# Side-chain swaps in a nanobody against an Aeromonas DUF6950 family protein

Target, the DUF6950 family protein: MEELTKSKLTLYTEALQTAIDNASTTNQYRMFAALYDAVYGTNDLQKMGVKPSTCLKALQRLGFNNLMEYVQSKAIQEIPAVACTIGDVLIIPDKEHDDIAICLGTSFLLIDDAADVSAVHQLNILDFTEDVKAFRIA

Starting nanobody, numbered sequentially along the chain: QVQLQESGGGLVQAGGSLRLSCAASGSISGILLMGWYRQAPGKEREFVAAILSSGSTYYADSVKGRFTISRDNAKNTVYLQMNSLKPEDTAVYYCAVSIASEGLYEYWGQGTQVTVSS

Predicted starting complex, target first:
């Protein structure tokens, strides 16, 4: 029984719903790995640790220095942060653990490792420095 | 298509309360976020409050402790309870929803006026 296969966009919209539903019980590493696995049928979440520190070590064993490099390796397109649209992912560099945000239109869902709290922010309250990068995943 | 209808605005004395409602209709499966924004004359639109599909709520610092966002999933309606209103809360209040369904979309209501007199 193989009559229909969901499009990448449909898989991505479903994965976004799941990521938002789980945002308060995950970290930026596991959230992105789960999102990517849901769209592309990979098994990256199984390779992650449970805590941000062990997730980062897992990425480093795989050859990535940080979350930014990992997401960059998986994205289909890097785009200017000011040009992101709903569904795009922003990576905000941090010296210990990069932060991730999902664009929801005028608002963003941010995971800040220091507070371990997901938060909604207006687009204009995110600092779009040269260091912040946006990525299209699907 | 999604249609949003705000209601509950009006004129109120400082210290008073109002409750805003926003009913969503049309192709409304897959709502990620429902939120309230406001725009005072001569100012940029600003975030007020949001509720995510997870049920998590978020508030601008200027309204924390005074405003409460809630949602009735059966009616696809979001509410904003506004207590201890101040003249600074005077604005047009807009409902917005973000949807993941056959695509990724943001929809806005037409706005409802809230006026808080001194």
């Amino acid at each position: 029984m193989e009559e229909l296969t969901k499009s990448k966009l449909t898989l991505y919209t479903e994965a976004l719903q799941t990521a938002i539903d789980n945002a308060s019980t995950t970290n930026q590493y596991r959230m992105f790995a789960a999102l990517y696995d849901a769209v592309y049928g990979t098994n990256d979440l199984q390779k992650m640790g449970v805590k941000p520190s062990t997730c980062l070590k897992a990425l480093q064993r795989l050859g990535f220095n940080n979350l930014m490099e990992y997401v960059q390796s998986k994205a289909i397109q890097e785009i200017p942060a000011v040009a992101c649209t709903i569904g795009d992912v922003l990576i905000i560099p941090d010296k210990e653990h990069d932060d991730i945000a999902i664009c929801l239109g005028t608002s963003f869902l941010l995971i800040d490792d220091a507070a371990d709290v997901s938060a909604v922010h207006q687009l204009n309250i995110l600092d779009f420095t040269e260091d912040v990068k946006a990525f299209r995943i699907a | 298509q999604v249609q949003l209808q705000e209601s509950g605005g009006g004129l109120v004395q400082a210290g008073g309360s109002l409750r805003l409602s926003c009913a969503a209709s049309g192709s409304i499966s897959g709502i990620l976020l429902m939120g309230w924004y406001r725009q005072a004359p001569g100012k940029e639109r600003e975030f007020v409050a949001a509720i995510l599909s997870s049920g998590s709520t978020y508030y601008a610092d200027s309204v924390k402790g005074r405003f409460t966002i809630s949602r009735d999933n059966a009616k696809n309606t979001v509410y904003l309870q506004m207590n201890s209103l101040k003249p600074e809360d005077t604005a047009v209040y807009y409902c917005a929803v973000s949807i993941a369904s056959e695509g990724l979309y943001e929809y806005w209501g037409q706005g409802t006026q809230v006026t808080v007199s001194s």

All structures and outcomes here were computed predictions, and none was measured in an assay.

## CDR1 and CDR2 beside the target helix

The first mutant carried L32→Y + L52→F + G103→S. Binder L32 had rested on target Q17 and I20, L52 on I20, and G103 had grazed L9 and T13. Against the starting baseline, it was a weaker predicted binder. It docked differently, with Y32 on target L126, F52 on V82 and I125, and S103 brushing T106 and I125. The rings may have been too bulky beside I20.

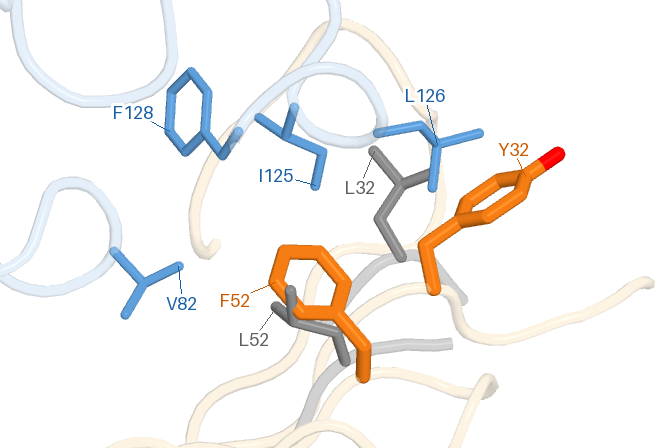
L32→Y + L52→F near target V82, I125 and L126, with old side chains gray, new ones orange and target residues blue. In every panel, a dashed line is a polar contact in that particular model; the discussion ignores those that don't recur across predictions.

L32→I + Y58→W changed the same leucine and a tyrosine that lay along target S118, A119 and V120, hydrogen-bonding to the S118 backbone. The pair was expected to lower affinity. The nanobody again moved, placing I32 on target I125 and L126, and W58 on V82 and F128. Altered shape or the lost bond could have been responsible.

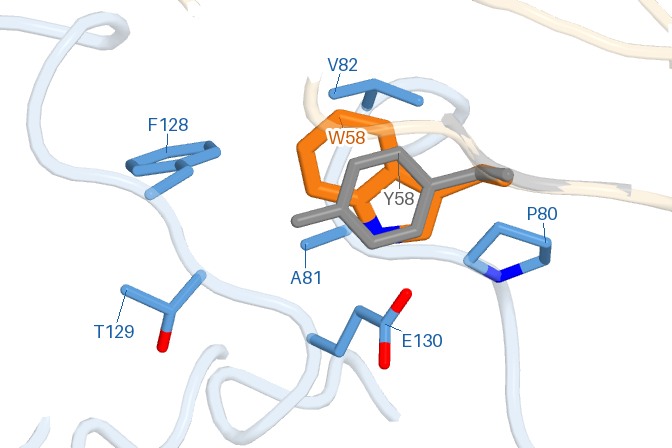
Y58→W near target V82 and F128, with the old binder laid onto the new pose.

L52→R + S54→G replaced that contact with target I20 and a serine skimming I20 and D21. Predicted binding was severely impaired, and no reliable complex emerged. Arginine's charge plausibly suited the hydrophobic I20 poorly.

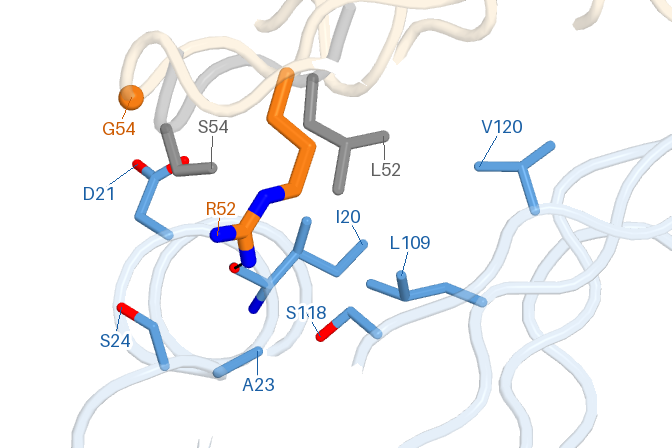
L52→R + S54→G near target I20 and D21.

## The three loops and the target's 104–107 segment

In L52→H + L104→Y + Y105→P, binder L52 had touched target I20, binder L104 had nestled against T13, L16 and I86, and Y105 had grazed I86. The model returned greatly impaired binding and no trustworthy placement. Proline may have distorted CDR3, or histidine weakened the I20 contact.

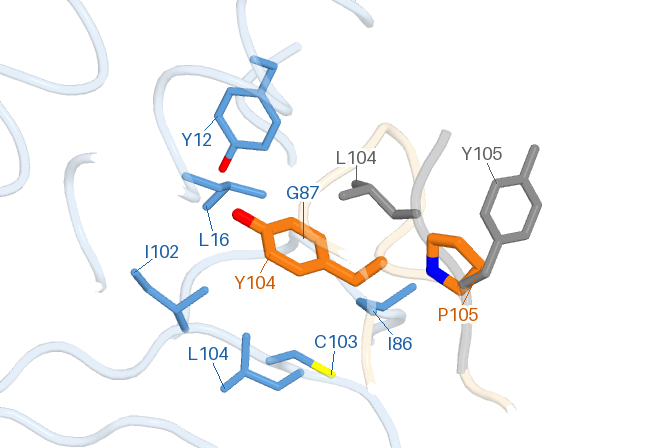
L104→Y + Y105→P near target Y12, L16 and I86, overlaid on the baseline pose.

G30→A + Y58→R + Y105→R altered light contacts with target Q17 and I86, plus binder Y58's hold on target S118–V120. This mutant was predicted to bind more weakly. A30 and R105 kept the light contacts, while R58 bonded to S118 but no longer covered A119 or V120. Losing the ring's broad surface was the likeliest cost.

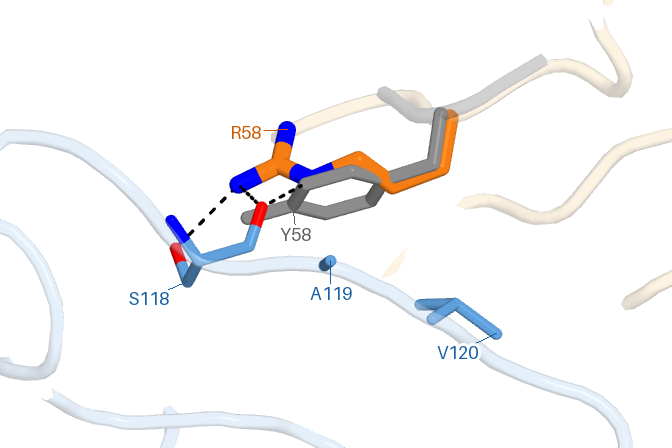
Y58→R beside target S118, A119 and V120.

G30→N + L32→D + L104→V changed two binder residues near target Q17 and the leucine against T13, L16 and I86. The swaps were expected to lower affinity sharply, and docking was uncertain. Aspartate put a charge where leucine had met I20, and valine may have been too short for its hydrophobic patch.

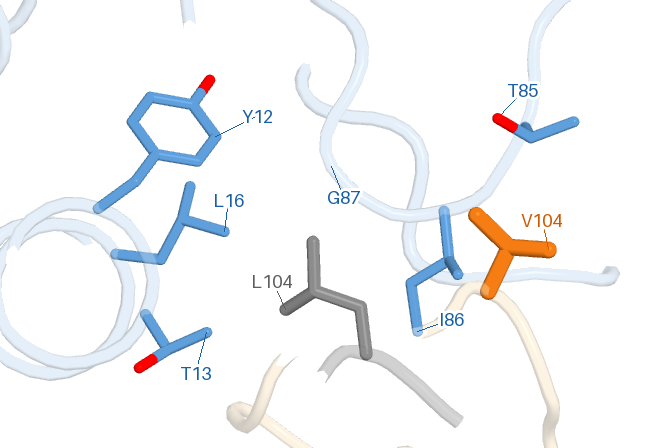
L104→V near target T13, L16 and I86, overlaid on the baseline pose.

With G30→R + L33→V + E102→P, binder G30 had brushed target Q17, L33 had leaned on target L104, and E102 had lacked a steady partner. Computed binding was badly impaired, leaving no dependable structure. Shortening L33 or reshaping either loop might explain it.

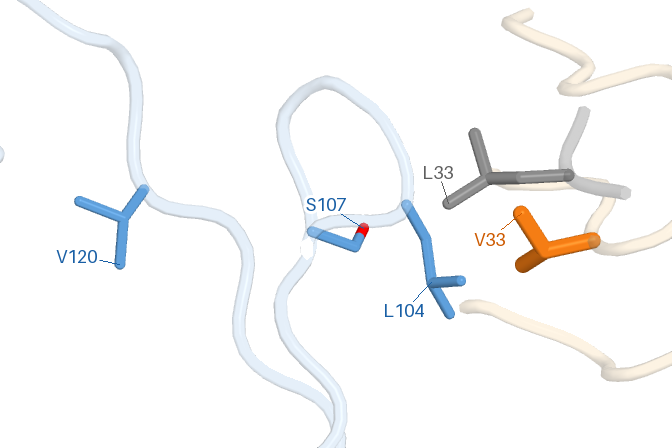
L33→V near target L104, S107 and V120.

S53→H + A100→R + E106→L replaced a serine hydrogen-bonded to target Q17 and D21, an alanine against T13, and a glutamate lying on G105 and T106, bonded to T106's backbone and side chain. The prediction was much poorer binding, without a credible pose. Leucine could not supply those bonds, and the other swaps added bulk.

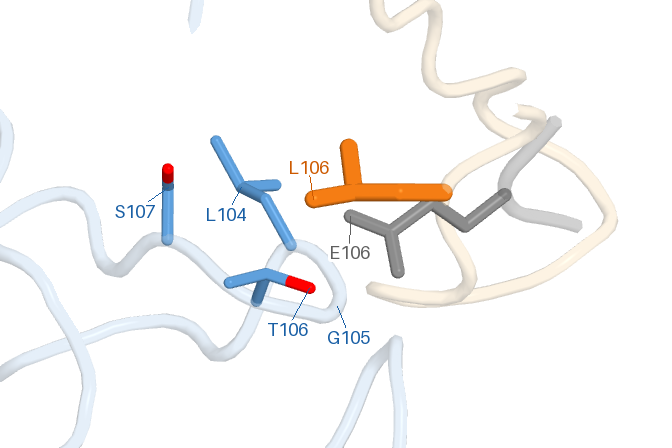
E106→L near target G105 and T106, overlaid on the baseline pose.

I31→L + E106→L paired the same glutamate swap with a conservative change at a binder residue just reaching target Q17. This was a far weaker predicted binder and could not be placed reliably. With so mild a companion swap, the result suggested that the bonds to target T106 mattered.

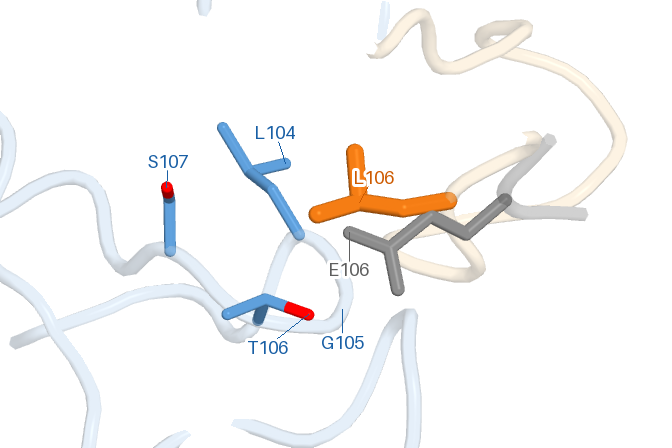
E106→L beside target L104 through S107, overlaid on the baseline pose.

## CDR3 around target I86, and neighboring loops

In S54→G + S98→T + L104→F, binder S54 had skimmed target I20 and D21, S98 had touched target L104 and bonded to its backbone, and binder L104 had met T13, L16 and I86. The combination was expected to raise affinity and became the baseline. T98 kept the bond and reached target I86, F104 added Y12 and G87, and G54 grazed D21. Fuller packing around I86 probably outweighed the contacts binder F47, A50 and Y58 lost at target A119 and V120. Glycine's acceptance here also pointed to R52 as the earlier problem.

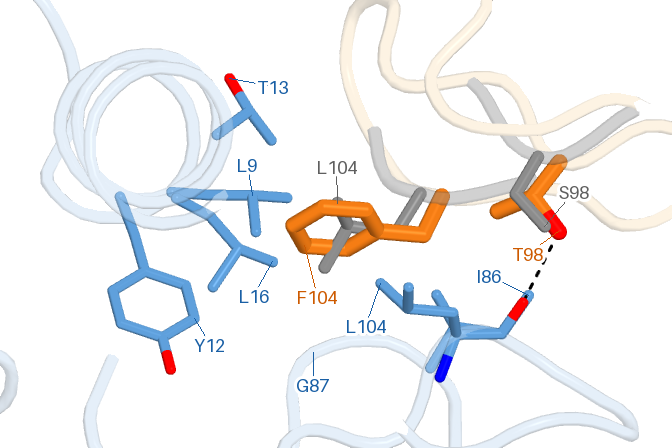
S98→T + L104→F among target Y12, L16, I86, G87 and L104.

L32→G + L52→Y + Y105→E changed both binder leucines facing the target helix around I20, and the tyrosine near I86. Modelled binding fell far below the baseline, with no convincing arrangement. Removing one leucine's side chain and enlarging the other likely spoiled the fit.

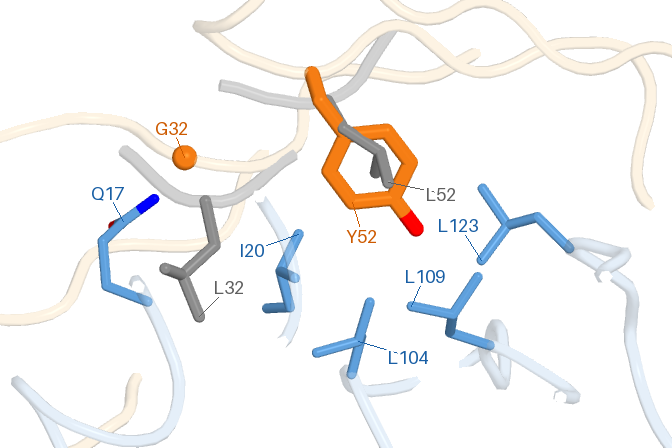
L32→G + L52→Y near target Q17 and I20, overlaid on the baseline pose.

S101→F + F104→Y replaced a serine without a steady partner and the ring against target Y12, T13, L16, I86 and G87. The model indicated improved binding, so both swaps were kept. Y104 lay against target L9 and I86 and hydrogen-bonded to T13, while F101 found no stable contact. The hydroxyl was the likelier contributor, implying that tyrosine's earlier failure came from its accompanying swaps or the different baseline.

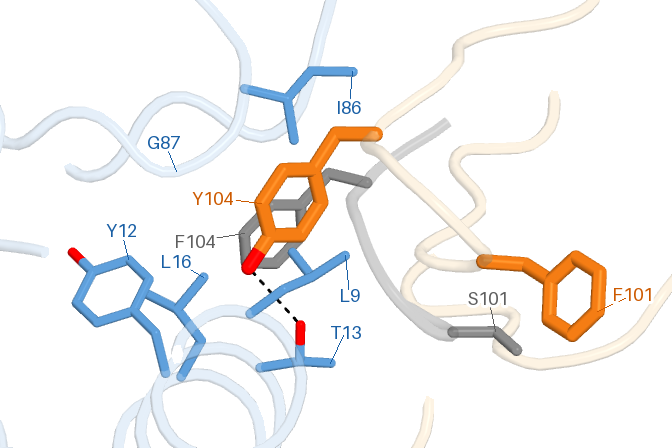
S101→F + F104→Y, with target L9, T13 and I86 drawn.

S53→T + Y58→H + Y104→L acted on a baseline where binder S53 only brushed target Q17 and D21, Y58 now covered L109, H121, Q122 and L123, and Y104 bonded to T13. The mutant was a weaker predicted binder. Its pose shifted: T53 met target I20, H58 met V120, and binder L104 touched T13, L16 and I86 without the bond. Framework Y37 lost target I125, and F47 lost L123 and N124. Both tyrosines may have helped set the orientation.

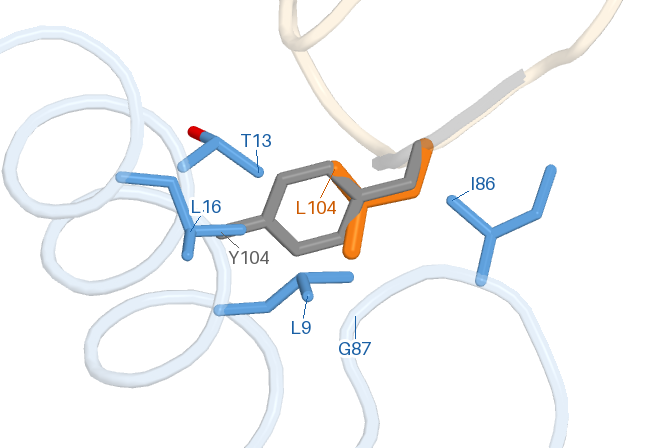
Y104→L near target L9, T13 and I86, with the old binder laid onto the new pose.

A50→I + Y104→M enlarged an alanine just short of target L123 and replaced the tyrosine at L9, T13 and I86. Affinity was expected to drop steeply. M104 touched target Y12, T13, I86 and G87 but made no hydrogen bond, and I50 grazed S107. Binder F47 traded target L123 for Q122, Y37 lost I125, and Y58 lost L109. The missing bond or crowding by isoleucine could have loosened the interface.

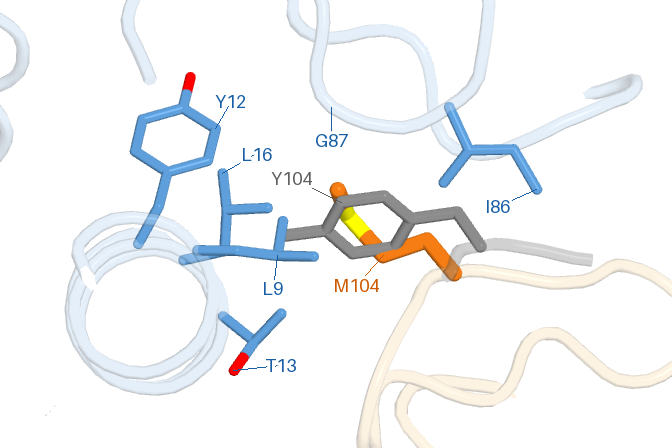
Y104→M among target Y12, T13, I86 and G87.

## The helical face from target L9 to D21

In G30→A + L52→V + E102→D, binder G30 had no steady contact, L52 rested on target I20, and E102 skimmed L9. Predicted binding improved, making this the baseline. V52 retained I20, A30 brushed T13 and Q17, and D102 still skimmed L9. Binder Y104 gained target Y12 and a bond to the T13 backbone, while A100 lost T13. Compact valine may have let the loops settle, though no swap was isolated.

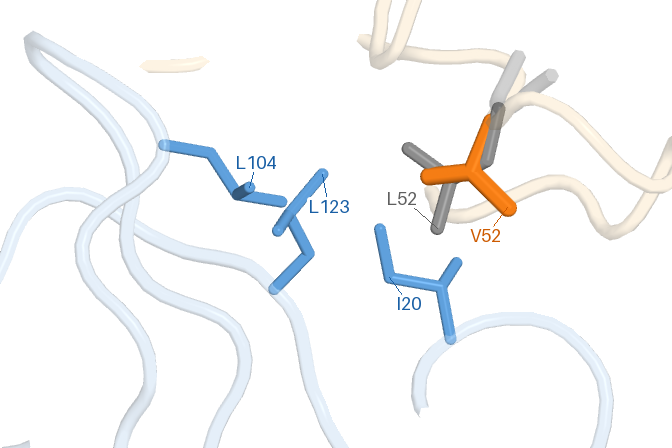
L52→V beside target I20, L104 and L123.

V52→Q + G54→R + D102→V replaced the valine on target I20, a glycine whose backbone now bonded to D21, and the aspartate near L9. The computed result was greatly impaired binding and an unresolved pose. Glutamine was probably too polar for I20, and arginine may have disturbed the CDR2 turn despite the acidic D21 nearby.

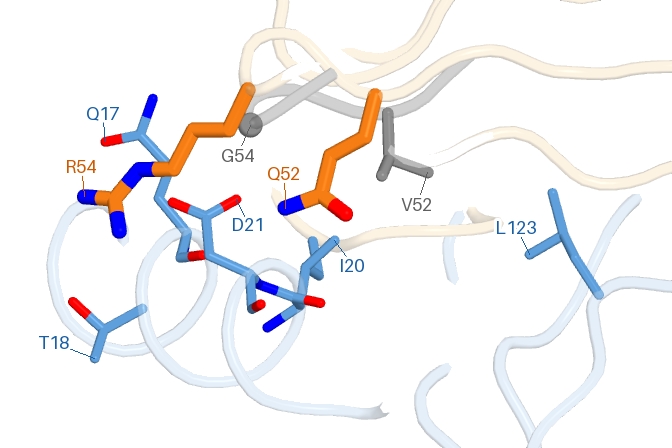
V52→Q + G54→R near target I20 and D21, overlaid on the baseline pose.

L32→H + G54→Y + D102→V changed the binder leucine now against target Q17 and L104, along with the residues at D21 and L9. This was predicted to be a much weaker binder, with no secure docking. Histidine may have disrupted hydrophobic packing, or tyrosine crowded the helix.

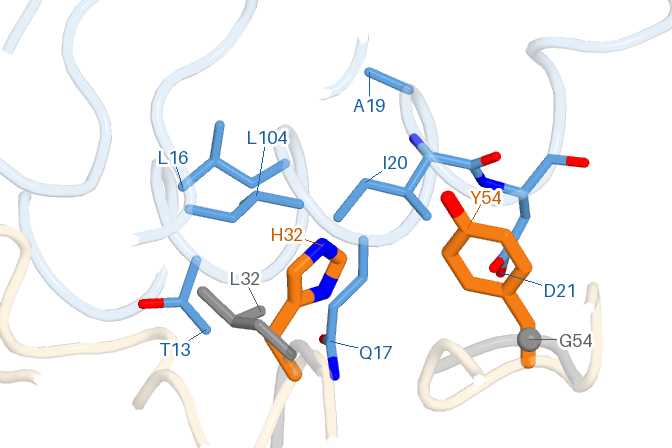
L32→H + G54→Y near target Q17, D21 and L104, overlaid on the baseline pose.

L32→H + G54→A + F101→I altered the same leucine and glycine, plus a ring grazing target L9. Expected affinity fell heavily, and the placement was again unreliable. Because alanine added so little bulk, suspicion fell on the shared H32, although the turn may have needed glycine's flexibility.

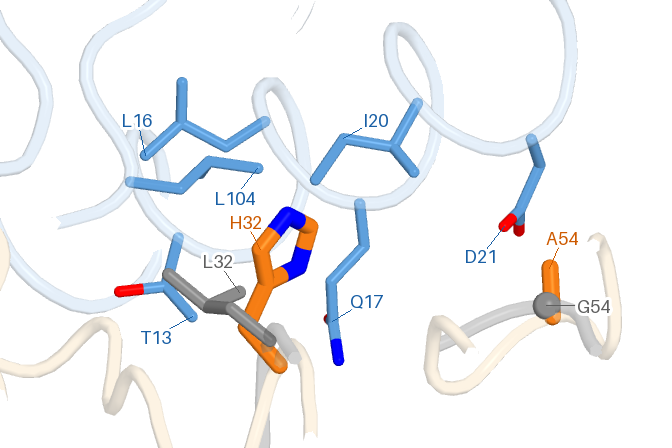
L32→H + G54→A near target Q17, D21 and L104, overlaid on the baseline pose.

## What the predictions favor

The best design carried G30→A + L52→V + S54→G + S98→T + S101→F + E102→D + L104→Y. It was predicted to bind far better than the start, through a confidently modelled interface.

Final nanobody: QVQLQESGGGLVQAGGSLRLSCAASGSISAILLMGWYRQAPGKEREFVAAIVSGGSTYYADSVKGRFTISRDNAKNTVYLQMNSLKPEDTAVYYCAVTIAFDGYYEYWGQGTQVTVSS

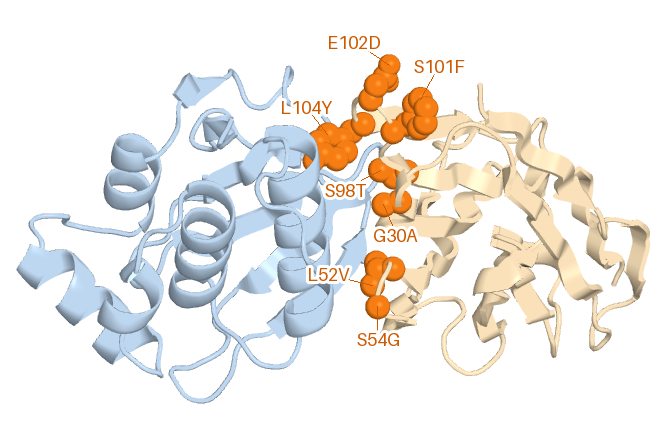
The whole final complex, with the target pale blue, the binder pale orange and changed side chains as orange spheres.

In CDR3, the predictions favor tyrosine at binder 104, its ring against target L9, Y12, L16 and I86, with hydrogen bonds to T13. They also favor threonine at 98, covering target I86 and bonding to the target L104 backbone, and glutamate at 106, bonding to T106.

In the other loops, they favor leucines at binder 32 and 33 against target L104, a compact hydrophobic residue at 52 against I20, and serine and glycine at 53 and 54 bonding to D21. Tyrosine at 58 spans target L109 and H121–L123. The untouched framework residues Y37, F47 and W108 complete the interface at target T106, S107 and L123–I125.

The predictions discourage aromatic or polar residues at binder 32 and 52, bulk at 54, replacing Y58, aliphatic residues in place of Y104, and losing E106's hydrogen bonds. Every mutant combined swaps, so these preferences remain inferences.